The target is the TonB C-terminal domain-containing protein from Hymenobacter coccineus.

Target sequence: MGRVAGVAVVPTAPAETATAAQRLAFTVPPNSAVVGAMPAGPTLAPAPVGGLGPLRDQLRREAAEFVPEDAPLKGSVRVRFTVGSDGKFSNLKVVRGLRADYDAEALRLVCEGPSWVPGVAGGRRAALPVELDVVF

Starting minibinder: SHLEELRALMAKYPPSEDDEPGKYQDWLVARIMARINDAFAGLSIAEQIRRRREVLAEYRRVLREEPLSDEERSYFERLVRSMMKDIRRLEREQ

Co-folded model of the target and the binder:
């Protein structure tokens, strides 16, 4: 069981990672006579093994222990990865950086962090993107 | 109840025909354990142990007293083992 690290988890696909077609597939048609959104199929975001709360707590502790190579900065690094239907994640990258040393640390904390439970889209376990802010 | 939770999750998120053997079962147990871990986040270690022992006792009651399918029994046996592992980890941290 990997370590649990804490900071806000963004379980839904962000706008910059979703295609326009994917966003349009989930929108309510304009001028609908019925007030309300089209029903979405059952969905669940991917979740870290051990839970979101413990993940946030661990990330907070580990980020606070980081000793930067240059003058300290305050800020966050946003990382993105895909949690596969088998629970393995891939395509881990920084999508909003702070500085190279903080970016490398954020990637390390996520890489060495917990395993992940797949999410659900369209009623099925699916490969889904996750964005995670590591706050320093 | 925990048995109702298991049955509700299986109904809402059923297995698919292309699941590899055991993958759905692993997923379901992991979802339940993640929910429990989130529910107990922020509690003291002593309180987390107490709450987890209550959950463990209920899992054992379900195994003893409820009419379970073989699959349902397997899930609760896995949940018992996972909860015992978490309790032992917390006891070492105390």
């Amino acid at each position: 069981m990997g370590r649990v690290a804490g900071v806000a988890v963004v379980p839904t696909a962000p706008a910059e990672t979703a295609t326009a077609a994917q966003r349009l597939a989930f929108t309510v048609p304009p001028n609908s006579a019925v007030v309300g959104a089209m029903p979405a199929g059952p969905t669940l975001a991917p979740a870290p093994v051990g839970g979101l709360g413990p993940l946030r707590d661990q990330l907070r502790r580990e980020a606070a222990e980081f000793v930067p190579e240059d003058a300290p900065l305050k800020g966050s690094v946003r990382v993105r990865f895909t949690v596969g239907s088998d629970g393995k994640f891939s395509n881990l990258k920084v999508v909003r950086g702070l500085r190279a040393d903080y970016d490398a640390e954020a990637l390390r904390l996520v890489c060495e962090g917990p395993s992940w439970v797949p999410g659900v889209a369209g009623g099925r376990r699916a490969a889904l993107p996750v964005e995670l802010d590591v706050v320093f | 109840s925990h048995l109702e939770e298991l049955r509700a999750l299986m109904a809402k998120y059923p297995p698919s025909e292309d699941d590899e053997p055991g993958k759905y079962q692993d997923w379901l147990v992991a979802r339940i354990m993640a929910r429990i871990n989130d529910a107990f986040a922020g509690l003291s270690i002593a309180e987390q142990i107490r709450r987890r022992r209550e959950v463990l006792a209920e899992y054992r009651r379900v195994l003893r007293e409820e009419p379970l399918s073989d699959e349902e029994r397997s899930y609760f046996e896995r949940l018992v083992r996972s909860m015992m592992k978490d309790i032992r980890r917390l006891e070492r941290e105390q």

All structures here, and every verdict on whether binding rises, falls or holds, come from computation rather than measurement.

Q: Are the binder edits D19->N, W27->L and A34->T predicted to weaken or strengthen binding?

A: They weaken it greatly, and the mutant cannot be placed reliably on the target. In the starting design, loop residue D19 forms a salt bridge with target R125. W27, in helix 2, lies against target L44, V117, P118, V120 and R125 and hydrogen-bonds to the P118 backbone, while A34 only grazes the target. Asparagine lacks the charge, and leucine the broad ring and its NH, so either loss could matter.

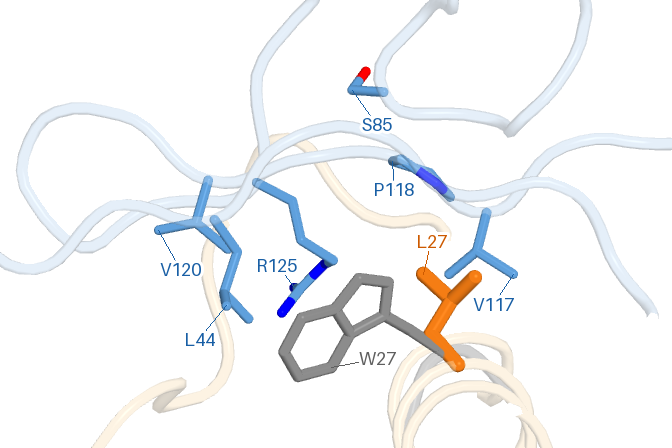
W27->L overlaid on the earlier pose near target L44, V117, P118, V120 and R125, with the old side chain gray, the new one orange and target residues blue. Dashes in these pictures mark polar contacts in a single prediction; a bond that most other predictions lack is treated as absent in the text.

Q: Does the mutant with W27->F, R31->S and N37->M improve predicted binding?

A: No, it is a large regression, with no trustworthy pose. All three sit in helix 2. R31 normally rests on target L44 and V117 and hydrogen-bonds to the backbone at A45 and P118, and N37 touches target G50. Serine probably cannot reach as far as arginine, and phenylalanine, though aromatic, cannot donate tryptophan's hydrogen bond.

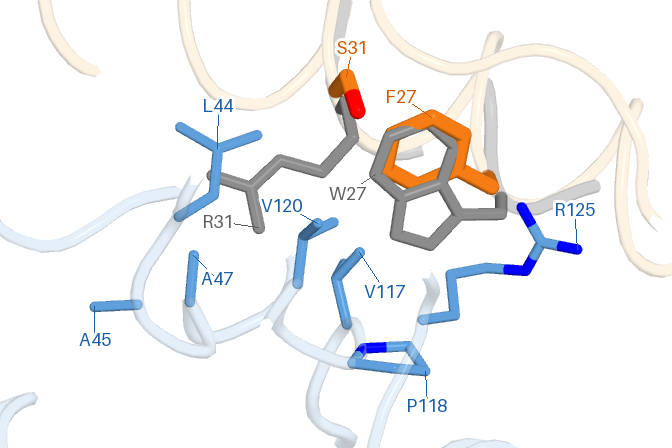
W27->F and R31->S overlaid on the earlier pose near target L44, A45, V117 and P118.

Q: Do Y24->Q and N37->T loosen or tighten the modelled grip?

A: They loosen it sharply, leaving the binder's position uncertain. In helix 2, Y24 only brushes target R125, and N37 leans on G50. Threonine's branched side chain suits helices poorly, but such light contacts do not explain so large a drop.

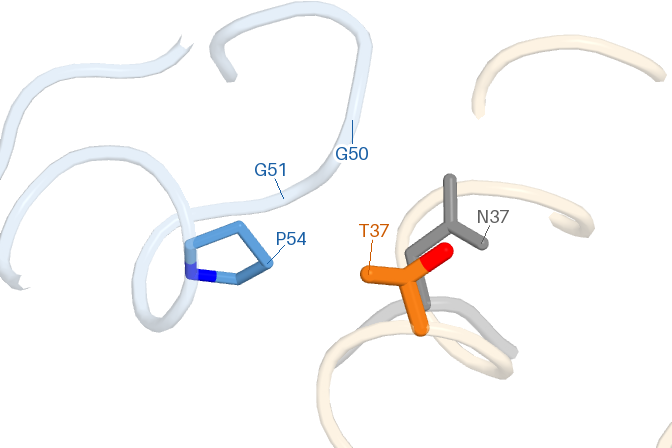
N37->T overlaid on the earlier pose beside target G50, G51 and P54.

Q: Do Y13->W and D38->N weaken the computed interaction?

A: Yes, and no dependable pose emerges. Loop residue Y13 nestles against target P42, L44 and V120, where tryptophan may be too bulky. D38, in helix 2, contacts target G51 and L52 and hydrogen-bonds to the backbone of L52 and G53, at the start of a target helix. Such sites generally welcome a negative charge, which asparagine lacks.

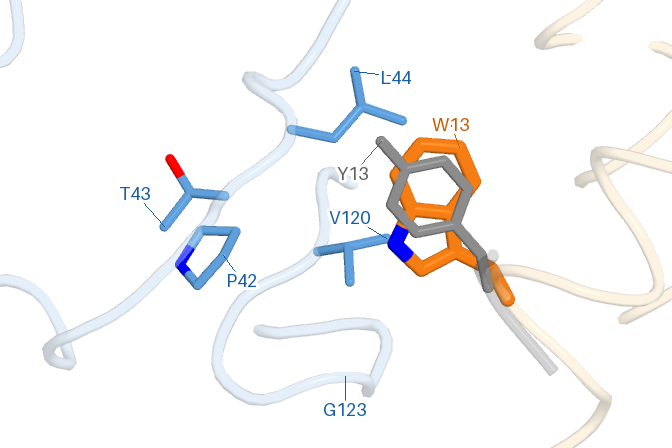
Y13->W near target P42, T43, L44 and V120.

Q: Is the mutant with R31->K, A34->E and D38->M expected to bind less well than the current lead?

A: Yes, far less well, and its placement is unresolved. Lysine keeps R31's charge but offers fewer hydrogen-bond donors. Glutamate puts a larger, charged group near target P48 and G51, and methionine cannot mimic D38's carboxylate. Any of these could be responsible.

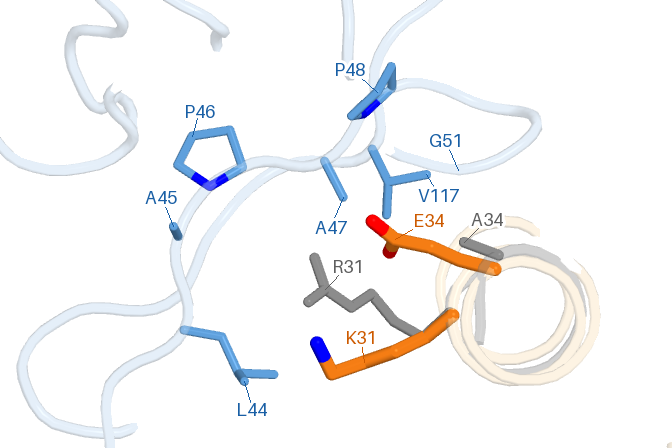
R31->K and A34->E overlaid on the earlier pose near target L44, A45, P48, G51 and V117.

Q: What is the expected outcome of S16->Y?

A: Binding likely improves, and this mutant becomes the current lead. The loop serine hardly reaches target R124 and R125, whereas tyrosine packs against both and hydrogen-bonds to the R125 backbone. Binder D18 also gains a salt bridge with R124. The longer side chain appears to fill unused space along the arginines.

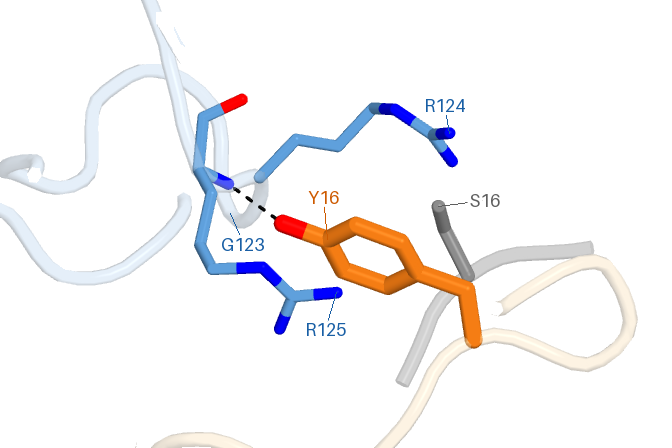
S16->Y beside target G123, R124 and R125.

Q: Do D19->N, A30->W and D38->S weaken or strengthen predicted binding?

A: They weaken it greatly, and no convincing complex forms. The edits remove both the charge paired with target R125 and the one at the start of the target helix. A30, in helix 2, sits against target V117, where tryptophan may not fit.

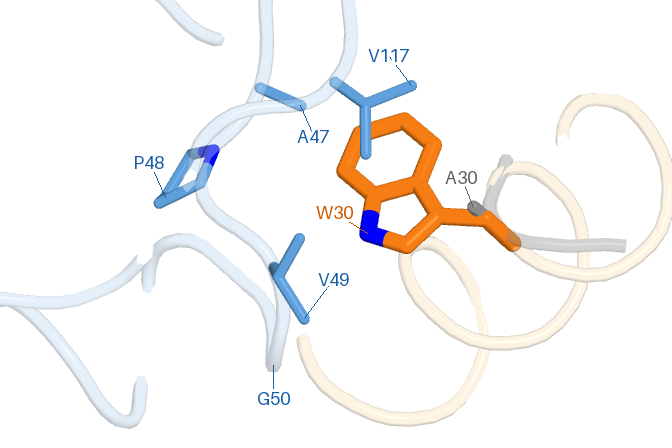
A30->W overlaid on the earlier pose near target A47, P48, V49, G50 and V117.

Q: Does the mutant with H2->K and V29->A improve modelled binding?

A: Yes, and both edits carry forward. Neither position 2 in helix 1 nor position 29 in helix 2 touches the target consistently, before or after. The pose shifts, so the benefit may be indirect, but these residues' contacts do not account for it.

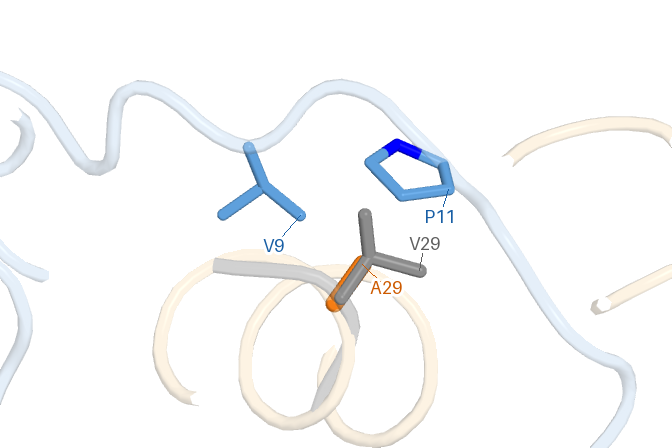
V29->A near target V9 and P11, with the old binder overlaid on the new pose.

Q: Do A29->I, N37->R and D70->G loosen or tighten the predicted grip?

A: They loosen it. Arginine keeps what N37 has in the current lead: contact with target G50 and a hydrogen bond to the V49 backbone. Positions 29 and 70 make no lasting target contact. The pose moves, and glycine might destabilize helix 4, but the contacts leave the cause open.

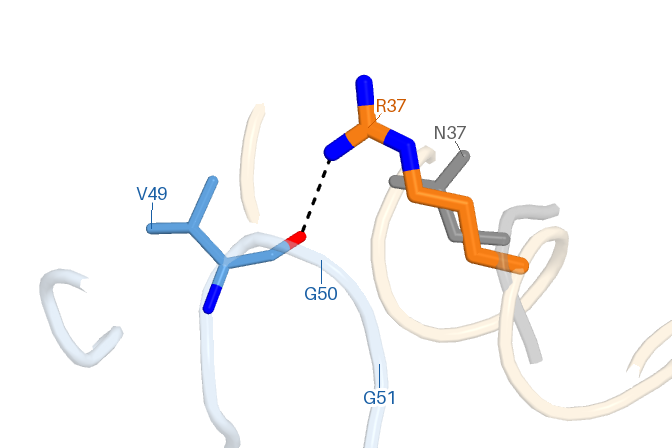
N37->R beside target V49, G50 and G51.

Q: Do R31->H and A41->S weaken the computed interaction?

A: No, it tightens, and this mutant becomes the current lead. Histidine keeps the contacts with target L44 and V117 and the hydrogen bond to P118, giving up the one to A45. In the loop, A41 rests on target P54, while serine only skims G53, P54 and D57. As the pose shifts, binder Y13 and N37 gain hydrogen bonds to the backbone of target T43 and G50 respectively, and D18 loses its salt bridge. The gain may come from this reseating, though neither edit can claim it alone.

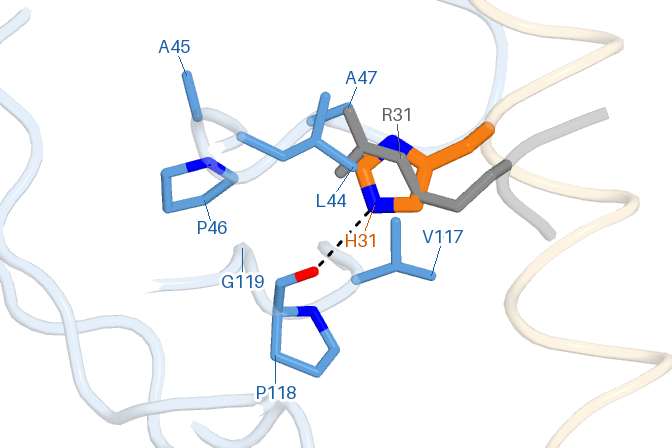
R31->H near target L44, A45, V117 and P118.

Q: Is the R89->E mutant expected to bind less well than the current lead?

A: Yes, less well. This helix 4 position has no stable target contact with either side chain, so the interface offers no explanation for the cost of reversing its charge.

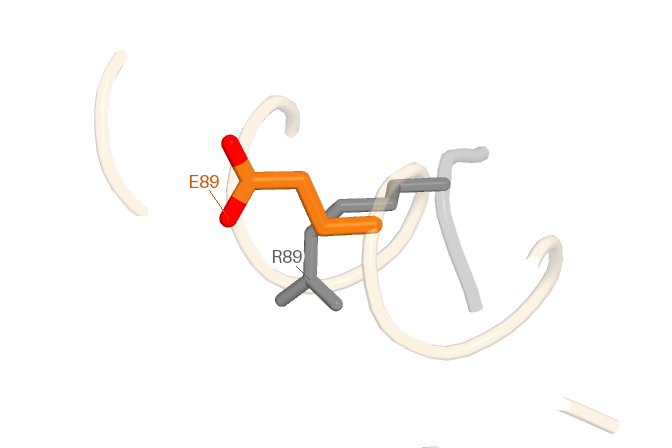
R89->E, with no target residue close enough to draw.

Q: What is the expected outcome of N37->W and D38->H?

A: Binding is likely much impaired, and the pose becomes unreliable. In the current lead, these neighbors hydrogen-bond to the target backbone at G50, L52 and G53. Glycines leave that backbone exposed to short polar side chains, and two rings probably crowd it.

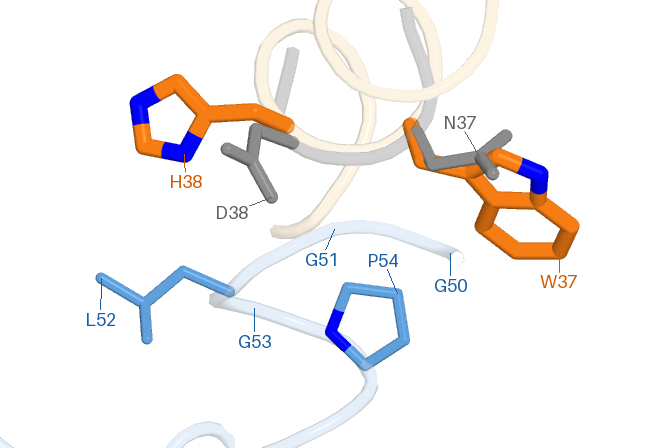
N37->W and D38->H overlaid on the earlier pose along target G50 to P54.

Q: Do W27->L, G42->D and Q48->E weaken or strengthen predicted binding?

A: They weaken it greatly. Leucine touches only target V117, losing tryptophan's contacts with L44, P118, V120 and R125 and its hydrogen bond. The pose shifts, and binder D38 slips off target G51. Loop position 42 and helix 3 position 48 have no regular target contact, making the lost ring the likeliest cause.

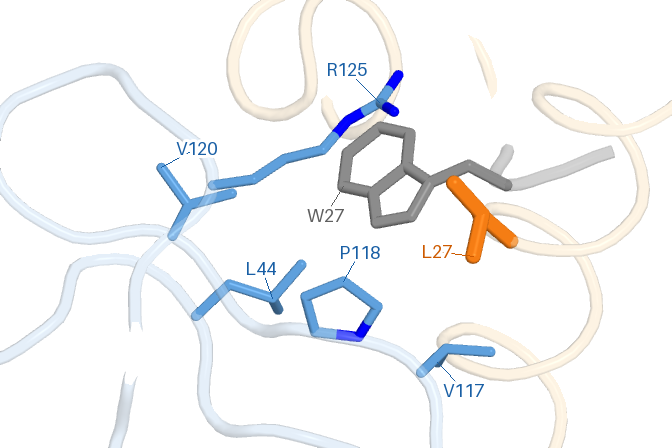
W27->L among target L44, V117, P118, V120 and R125.

Q: Does the mutant with D19->E, V62->I and R89->E improve computed binding?

A: Yes, and all three edits are kept. Glutamate preserves the salt bridge with target R125, and its extra reach may suit that pairing. Positions 62, in helix 3, and 89 do not engage the target. Since R89->E hurt on its own, the gain plausibly comes from the other edits or the combination.

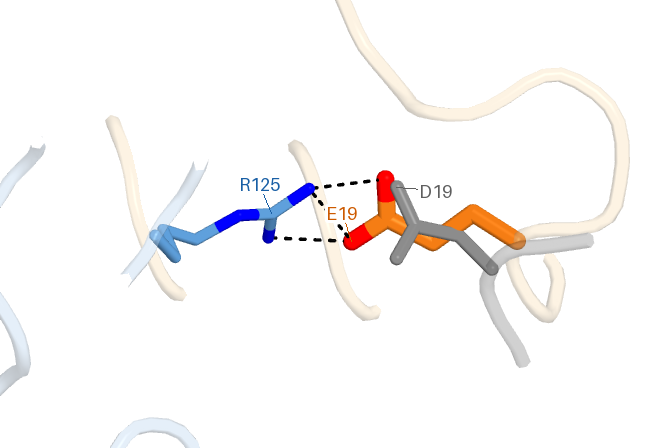
D19->E beside target R125.

Q: Do L9->A, V55->I and Y75->I loosen or tighten the modelled grip?

A: They tighten it, giving a new current lead. These positions, in helices 1, 3 and 4, make no persistent target contact before or after. Altered packing within the binder is one possibility, but the interface does not show why they help.

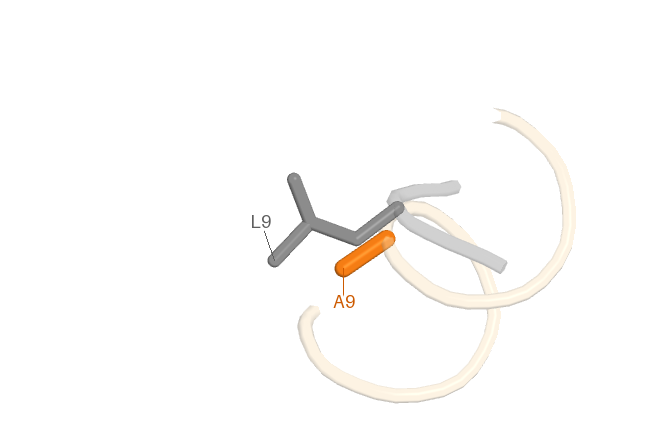
L9->A, with no target residue close enough to draw.

Q: Do Y13->L and Y16->Q weaken the predicted interaction?

A: Yes, severely. Leucine loses Y13's hydrogen bond to the target T43 backbone and only grazes L44 and V120. Glutamine retains Y16's contacts with target R124 and R125, hydrogen bond included. The pose shifts and binder W27 picks up target V117, yet the loss at position 13 seems the likelier driver.

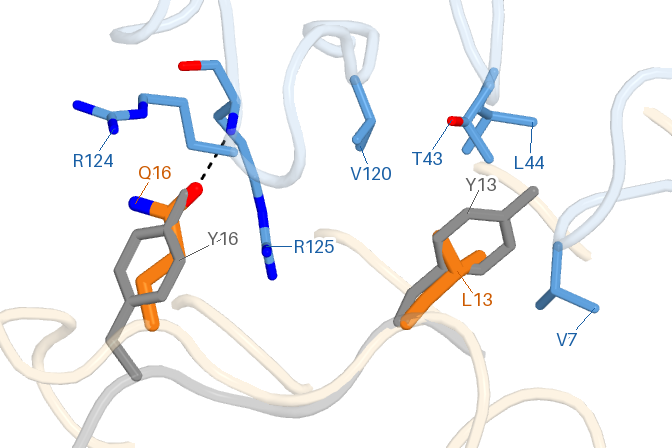
Y13->L and Y16->Q near target T43, L44, V120, R124 and R125, with the old binder overlaid on the new pose.

The best design overall is the lead that gains L9->A, V55->I and Y75->I. It also carries H2->K, S16->Y, D19->E, V29->A, R31->H, A41->S, V62->I and R89->E. It is predicted to bind far better than the starting design, with a confidently modelled interface.

Final sequence: SKLEELRAAMAKYPPYEDEEPGKYQDWLAAHIMARINDAFSGLSIAEQIRRRREILAEYRRILREEPLSDEERSIFERLVRSMMKDIRELEREQ

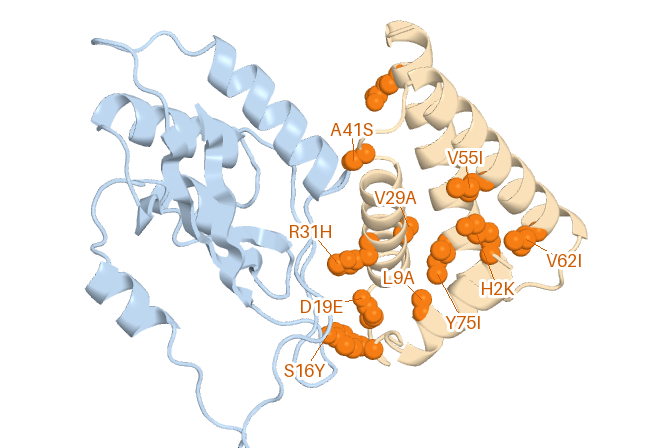
The whole final complex, with the target pale blue, the binder pale orange and side chains that differ from the start as orange spheres.

Q: What do the predictions favor in a binder for this target?

A: They favor rings that both pack and hydrogen-bond to the target backbone. Binder Y13, W27 and H31 do this around the nonpolar patch of target L44, V117, P118 and V120, with small A30 against V117. Target R124 and R125 suit tyrosine at binder position 16, the only edit to help in isolation, and R125 pairs with an acid at 19. The exposed target backbone from G50 to G53 suits short polar residues, N37 and D38.

The predictions argue against shrinking Y13 or W27, neutralizing position 19, adding bulk at 30, or replacing N37 or D38. Those edits all come in combinations, so their individual costs remain uncertain. Residues away from the interface also move predicted binding in both directions and are worth testing singly.